How does a binder grip a surface that mixes greasy side chains with lysines, arginines and exposed backbone? It has to cover the nonpolar patches while paying back every polar group it takes out of water. That was the problem posed by this target, a eukaryotic peptidyl-prolyl cis-trans isomerase, and the binder was a nanobody. Nothing here was measured: every structure and every outcome was a prediction.

The target: MSVTLHTTRGDIKLEIFCESVPKTAENFLALCASDYYNGSPFHRMIPGFMVQTGSPASDPKSKTSASIYDTPNQLFEDEIRPALRHNARGIVSMANKGAHSNGSQFFITFAPAPHLDGKNTVFGKVLEGTEVLDELEKLEVDKKSRPKERVEIKDVTMHANPLAE

The starting nanobody: QVQLVESGGGLVQAGGSLRLSCAASGSDGIILSMGWYRQAPGKQRELVAVIAIDGKTEYADSVEGRSTISSDNAKNTVYLQLSSLKPEDTAVYYCNALVLVYSNLLDDDDYWGQGTQVTVSS

Predicted structure:
């Protein structure tokens, strides 16, 4: 399955690894389908590492990370797969605050980040929109690596087949 | 945990110069920025200078034109060159690092050194 993130800097099409990481994929796709990510900023950008998003627009501090699951603090378990690694630009992975703390926030790598393997659940990859990743990596940021101009996910289109389009 | 070790403080005559250094160690993460703050007796801690991961710098008005912050990323070390020192620059100078620890991407943490005294005599 694939989705297109329609950002203020262009479209990024993602493949979502539904078979390999079914719980993580279910959460992400449900959040997309419910418009949860609409207006979500790219609130942290670190050149040569990653760009992070997925806090809801309703939280102006971008600290919220909550899943669809009815669990303590709405966080859920990791789905670590040895075959799914942070080994390229355009890997899509869950942000967390330690083991088994996945919510809504995720990141897209700008470069290999093998130090995150075994720690963050890889659940997708960029299929199209590498030029948008280039634009995101050039954003001017403050001392906390927050983009100075707001860049956000406007909305999400969900595709039934990753080869669709 | 991140440890910050400052050096280079001391007693200096007005109009003189000092170079402060701060080395960071023990980080399992990315240093987003490093900088210097100072606190004079009875005053709040205030920014002096900061350098971000992208090399951009910010200076307090009180030291602009008299200070230069620089970094040696290979050594995780930041330097503050202070010149044309004035008695009002007398303070404890604290190194700060803002770190994104890889085990917690949902927040970031400030780390502080123990401080180094700078005393400017007239």
């Amino acid at each position: 399955m694939s989705v297109t993130l329609h950002t203020t800097r262009g479209d990024i099409k993602l493949e979502i690894f539904c078979e390999s990481v079914p719980k993580t994929a279910e959460n992400f796709l449900a959040l997309c389908a419910s418009d949860y990510y609409n207006g979500s900023p790219f609130h942290r950008m670190i050149p040569g590492f990653m760009v992070q998003t997925g806090s809801p627009a309703s939280d102006p501090k971008s600290k919220t990370s909550a899943s669809i699951y009815d669990t303590p603090n709405q966080l859920f378990e990791d789905e670590i797969r040895p075959a799914l690694r942070h080994n390229a630009r355009g890997i899509v992975s869950m942000a967390n605050k330690g083991a088994h703390s996945n919510g809504s926030q995720f990141f897209i790598t700008f470069a290999p980040a093998p130090h995150l393997d075994g720690k963050n659940t890889v659940f997708g990859k960029v299929l199209e929109g590498t030029e948008v990743l280039d634009e995101l990596e050039k954003l001017e940021v403050d001392k906390k690596s927050r983009p100075k101009e707001r860049v956000e996910i406007k909305d999400v289109t969900m595709h039934a087949n990753p080869l669709a389009e | 945990q991140v440890q910050l070790v400052e050096s280079g403080g001391g007693l200096v005559q007005a109009g003189g110069s000092l170079r402060l250094s701060c080395a960071a160690s023990g980080s399992d993460g990315i240093i987003l920025s490093m900088g210097w703050y100072r606190q004079a007796p009875g005053k709040q801690r205030e920014l002096v200078a900061v350098i971000a991961i992208d090399g951009k710098t910010e200076y307090a008005d009180s030291v602009e034109g008299r200070s230069t912050i620089s970094s040696d990323n290979a050594k995780n070390t930041v330097y503050l060159q202070l010149s044309s020192l004035k008695p009002e620059d007398t303070a404890v100078y604290y190194c700060n690092a803002l770190v994104l620890v890889y085990s917690n991407l949902l927040d970031d943490d400030d780390y502080w050194g123990q401080g180094t005294q700078v005393t400017v005599s007239s």

Numbering runs sequentially along each chain, without an antibody scheme. Replacements are always in the binder, and the partners they touch belong to the target. Each mutant was built on and compared with the parent, the best design so far.

## Mutant 1

We began with D28I/I30V/L98I. In CDR1, Asp28 had no lasting contact and Ile30 lay against the target's Phe49; in CDR3, Leu98 touched Lys144. Predicted binding moved upward, and this became the parent.

Val30 added Ile46, and Ile98 added Lys143, while Ile28 stayed free. The binder's Tyr37 gained a hydrogen bond to Lys143, its Leu32 and Asp54 gained packing, and its Lys56 lost a salt bridge to Glu140. A closer fit along the lysines may have helped, though no replacement was isolated.

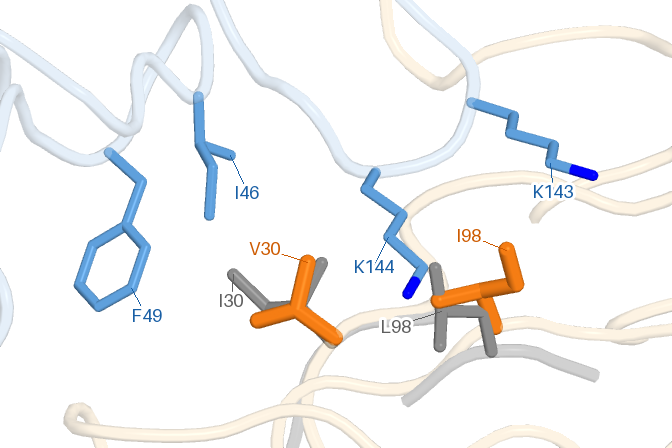
L98I and I30V near Ile46, Phe49, Lys143 and Lys144, with old side chains gray, new ones orange and target residues blue. In every panel, a dashed line is a polar contact in that particular model; only those that persist from model to model count as bonds in the text.

## Mutant 2

Next came S33R/L106G. Ser33 in CDR1 hydrogen-bonded to the backbone of Lys143, and Leu106 in CDR3 nestled among the target's Ser65, Ala95, Asn96, Lys97 and Gln105. Set against the parent, modelled binding was far inferior.

No reliable complex emerged. Glycine probably emptied that pocket, and arginine may have put unwelcome bulk and charge beside a lysine.

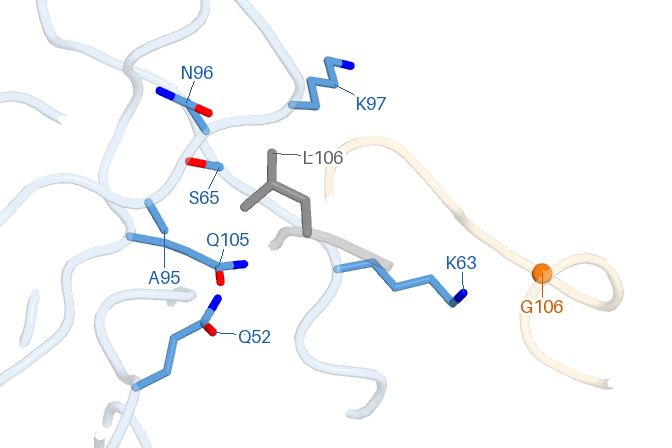
L106G overlaid on the parent's pose, near the target's Ser65, Ala95, Lys97 and Gln105.

## Mutant 3

Y102D/L106W/D108E changed CDR3 alone. Tyr102 rested on Phe49, His115 and Leu116, Leu106 occupied its pocket, and Asp108 paired with Arg44 and Lys144. The computed change in binding was a decrease.

Asp102 left the ring's patch uncovered. Trp106 traded Ala95 and Gln105 for Leu75 and new hydrogen bonds, and Glu108 added a salt bridge to Arg146. The extra polar contacts apparently could not repay the lost packing.

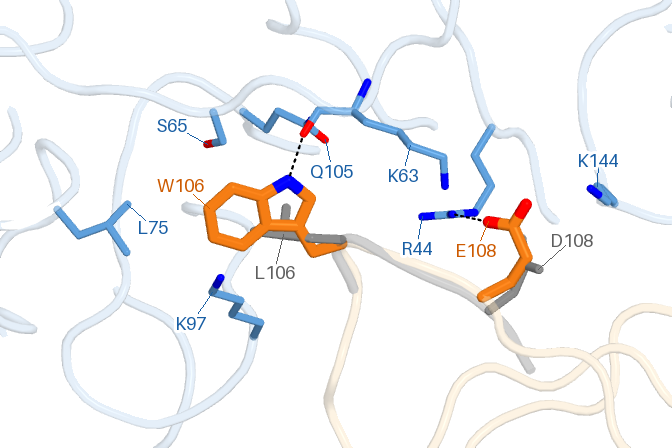
L106W and D108E with the target's Arg44, Lys63, Ser65, Leu75 and Lys144.

## Mutant 4

In I98L/L106A, Ile98 had touched Lys143 and Lys144, and Leu106 had lain beside Ala95. According to the model, the pair sharply decreased binding.

The mutant found no dependable placement. Since the starting design docked with Leu98, the small alanine was the likelier cause.

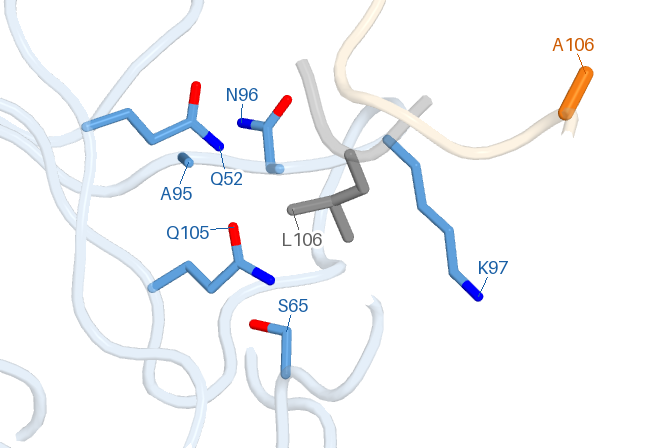
L106A overlaid on the parent's pose, beside the target's Ser65, Ala95, Asn96 and Gln105.

## Mutant 5

L100P/Y102E/S103Y replaced Leu100, which leaned on Arg44; Tyr102, on the Phe49 patch; and Ser103, bonded backbone to backbone with the target's Gly98. With these in place, the binder was predicted to fall far behind the parent.

Its position on the target was uncertain. Proline could have distorted CDR3, and glutamate would poorly suit a largely nonpolar patch.

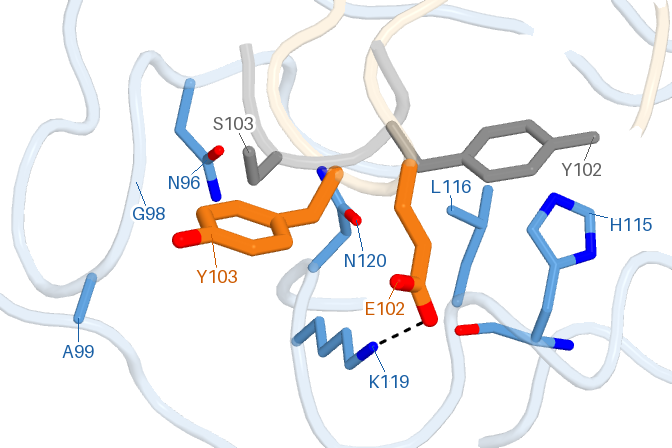
S103Y and Y102E near the target's Gly98, His115, Leu116 and Lys119.

## Mutant 6

For N104D/D109Y, both in CDR3, Asn104 had rested against Lys97 and Asp109 had no regular partner. The direction of predicted binding was upward, giving a new parent.

Asp104 stayed against Lys97, Tyr109 found no partner, and the binder's Val30 lost Ile46. An acid beside a lysine might be favorable, but no salt bridge appeared, and the contacts left the gain unexplained.

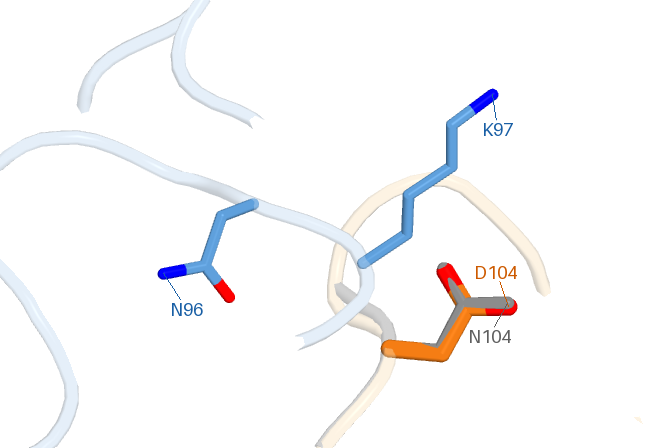
N104D beside the target's Asn96 and Lys97.

## Mutant 7

E58D/I98E involved Glu58 in CDR2, paired with Lys148, and Ile98, against Lys143 and Lys144. Beside the parent, expected binding was much poorer.

The model settled on no trustworthy arrangement. Lysines have long hydrocarbon stems, which may have needed a nonpolar neighbor at 98; the shorter Asp58 may also have fallen short of its partner.

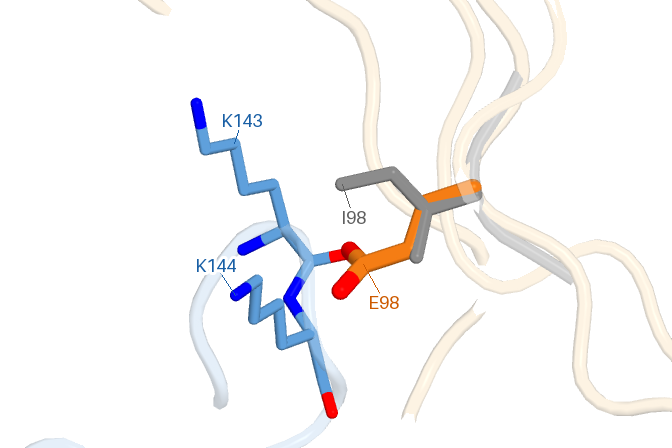
I98E overlaid on the parent's pose, next to the target's Lys143 and Lys144.

## Mutant 8

L100F/L106F exchanged Leu100, against Arg44 and Phe49, and the pocket residue Leu106. The computed result was a large decrease in binding.

Phe100 added Ile46 and Met50, and Phe106 kept leucine's partners. However, the binder's Asp54 lost its hold on Val141, and its Leu105 lost a backbone hydrogen bond to Arg44. The added bulk may have pushed neighbors out of register.

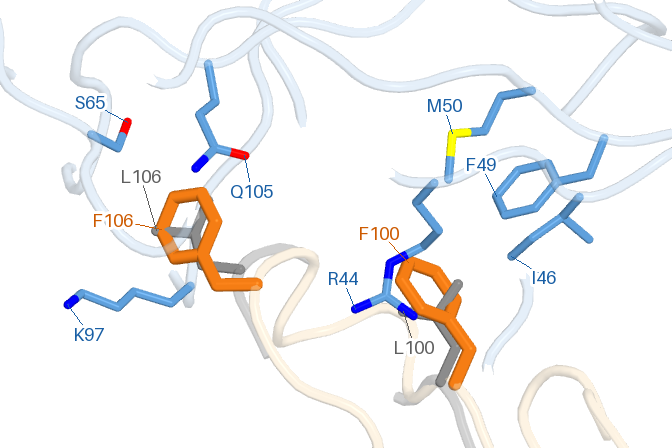
L106F and L100F among the target's Arg44, Ile46, Phe49, Met50 and Lys97.

## Mutant 9

I98L/S103F altered Ile98, on the lysine pair, and Ser103, bonded to the target's Gly98. The model had binding dropping steeply.

Phe103 kept the backbone bond and reached Lys119, but Leu98 let go of Lys143. The binder's Asp54 and Asp107 lost hydrogen bonds to Val141 and Arg44. Either replacement could have shifted the fit.

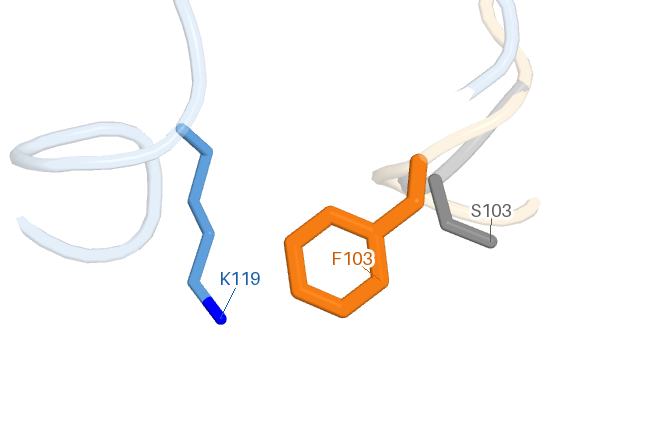
S103F beside the target's Lys119.

## Mutant 10

In V50D/D108Y, Val50 of CDR2 had only grazed Lys143, and Asp108 had formed a salt bridge with Lys144. So changed, the binder appeared in the model to underperform the parent.

Asp50 also only grazed Lys143. Tyr108 touched Lys144 without pairing its charge, a plausible cost, and the binder's Asp54 lost its hydrogen bond to Val141.

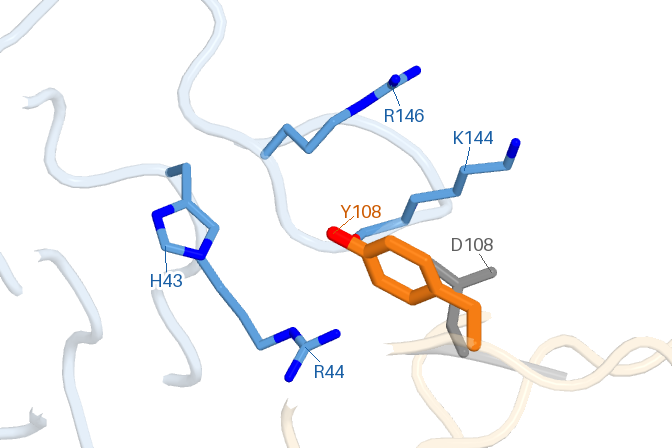
D108Y near the target's His43, Arg44, Lys144 and Arg146.

## Mutant 11

K56G/V101F replaced Lys56 in CDR2, which lay against Glu140, and Val101 in CDR3, which had no persistent contact. Predicted binding went up, and this became the parent.

Neither new residue held a contact, so the interface offered no explanation. Loop shape, or less positive charge near a lysine-rich surface, might have mattered.

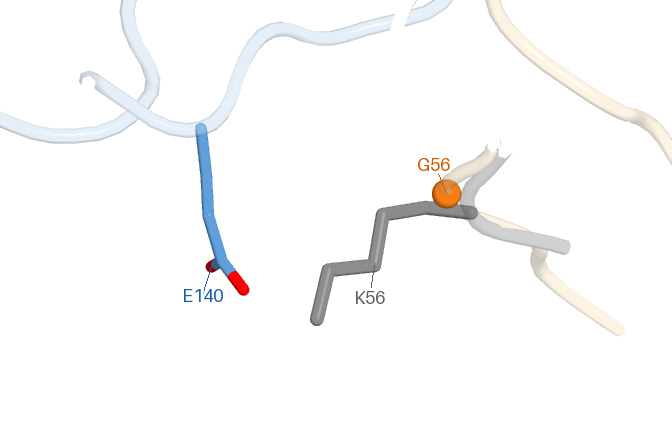
K56G near the target's Glu140.

## Mutant 12

I53M/D108G changed Ile53 in CDR2, which brushed Ile46, Pro47, Val141 and Ser145, and Asp108, paired with Arg44 and Lys144. Against the parent, modelled binding was far weaker.

Met53 settled against Ile46 and Pro47, but Gly108 gave up the salt bridges, and the binder's Asp107 lost its backbone bond to Arg44. Removing the acid probably outweighed the packing gained.

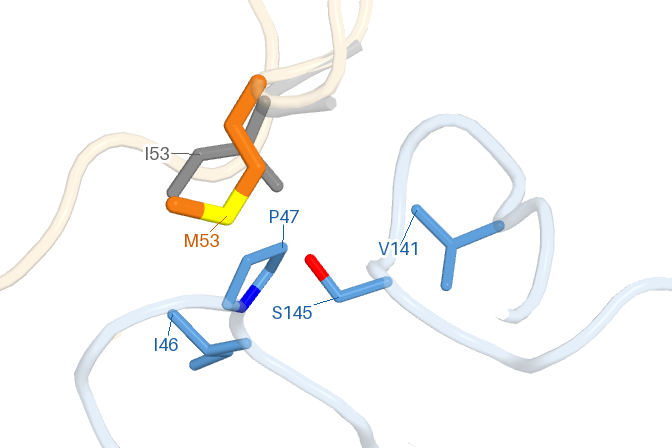
I53M among the target's Ile46, Pro47, Val141 and Ser145.

## Mutant 13

Y102I/L106Y revisited Tyr102, on Phe49, His115 and Leu116, and Leu106 in its pocket. The computed change in binding was essentially none, and the parent stayed.

Ile102 retained only Leu116. Tyr106 kept leucine's partners and added hydrogen bonds to the target's Ser65 and the backbone of its Ala95, Ser101 and Gly103. A gain may have offset a loss, or both may have been small.

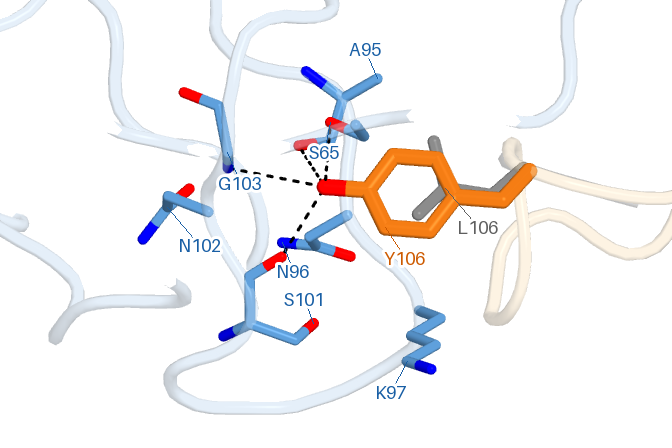
L106Y with the target's Ser65, Ala95, Ser101 and Gly103.

## Mutant 14

In D54N/S103D/L105G, Asp54 of CDR2 had bonded to the backbone of Val141, and Ser103 to Gly98. Leu105 had touched the target's Ala95 and Phe107 while its backbone bonded to Arg44, Gln52 and Asn96. According to the model, binding decreased.

Asp103 and Gly105 kept their backbone bonds, and the binder's Asp107 gained a salt bridge to Lys97. But leucine's packing vanished, as did the hydrogen bond from 54, and either loss could account for the decline.

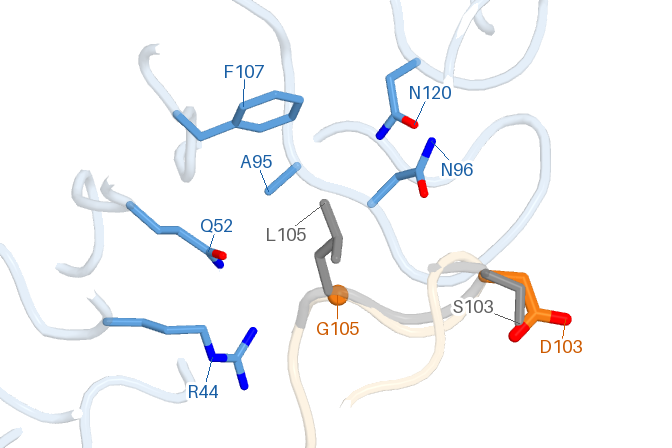
L105G and S103D near the target's Arg44, Gln52, Ala95, Asn96 and Phe107.

## Mutant 15

I28D/D104N/L106Y changed Ile28, which had no steady partner; Asp104, against Lys97; and the pocket's Leu106. The binder was predicted to roughly match the parent, which was kept.

Asp28 stayed free and Asn104 still touched Lys97. Tyr106 made the same hydrogen bonds as before, while the binder's Asp107 lost its bond to Arg44. Tyrosine again seemed tolerated, though the reversions could have masked a benefit.

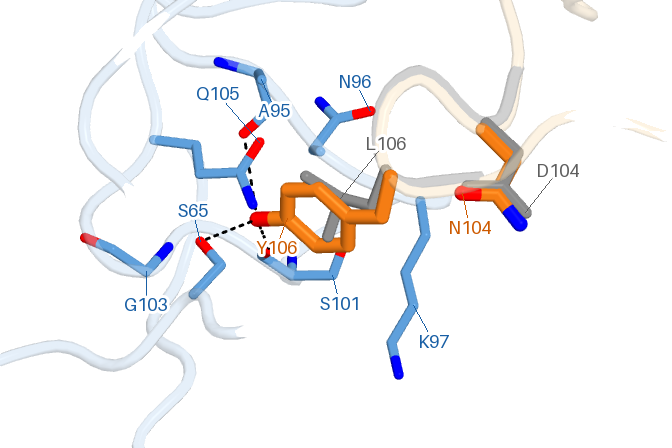
L106Y and D104N near the target's Ser65, Ala95, Lys97 and Gln105.

## The resulting design

Mutant 11 was the best overall, carrying D28I/I30V/K56G/L98I/V101F/N104D/D109Y. Its interface was modelled with confidence, and its predicted binding was far better than the start's.

Its sequence: QVQLVESGGGLVQAGGSLRLSCAASGSIGVILSMGWYRQAPGKQRELVAVIAIDGGTEYADSVEGRSTISSDNAKNTVYLQLSSLKPEDTAVYYCNAIVLFYSDLLDDYDYWGQGTQVTVSS

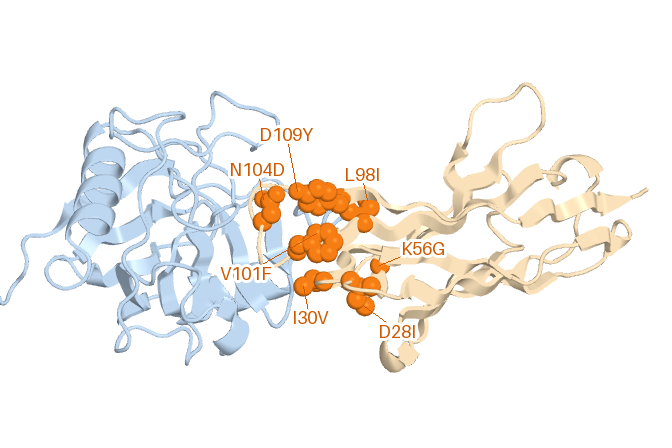
The final complex, with the target pale blue, the binder pale orange and side chains that differ from the start as orange spheres.

So what did this target want? CDR3 carried most of the interface, with backbone hydrogen bonds from binder positions 103, 105 and 107. The predictions favored leucine at 105 against the target's Phe107, leucine or tyrosine in the pocket at 106, and an acid at 108 facing Arg44 and Lys144. They also favored isoleucine at 98 along the lysine stems, leucine at 100, and a hydrophobic residue such as tyrosine at 102. Outside CDR3, the binder's Ser33, Tyr37 and Asp54 supplied hydrogen bonds to the target's Val141–Lys143 stretch.

Because replacements came in groups, the warnings remain inferences. The predictions argued against tiny side chains at 105 or 106, acids at 98 or 102, aromatic bulk at 100 or 103, and losing the charge at 108.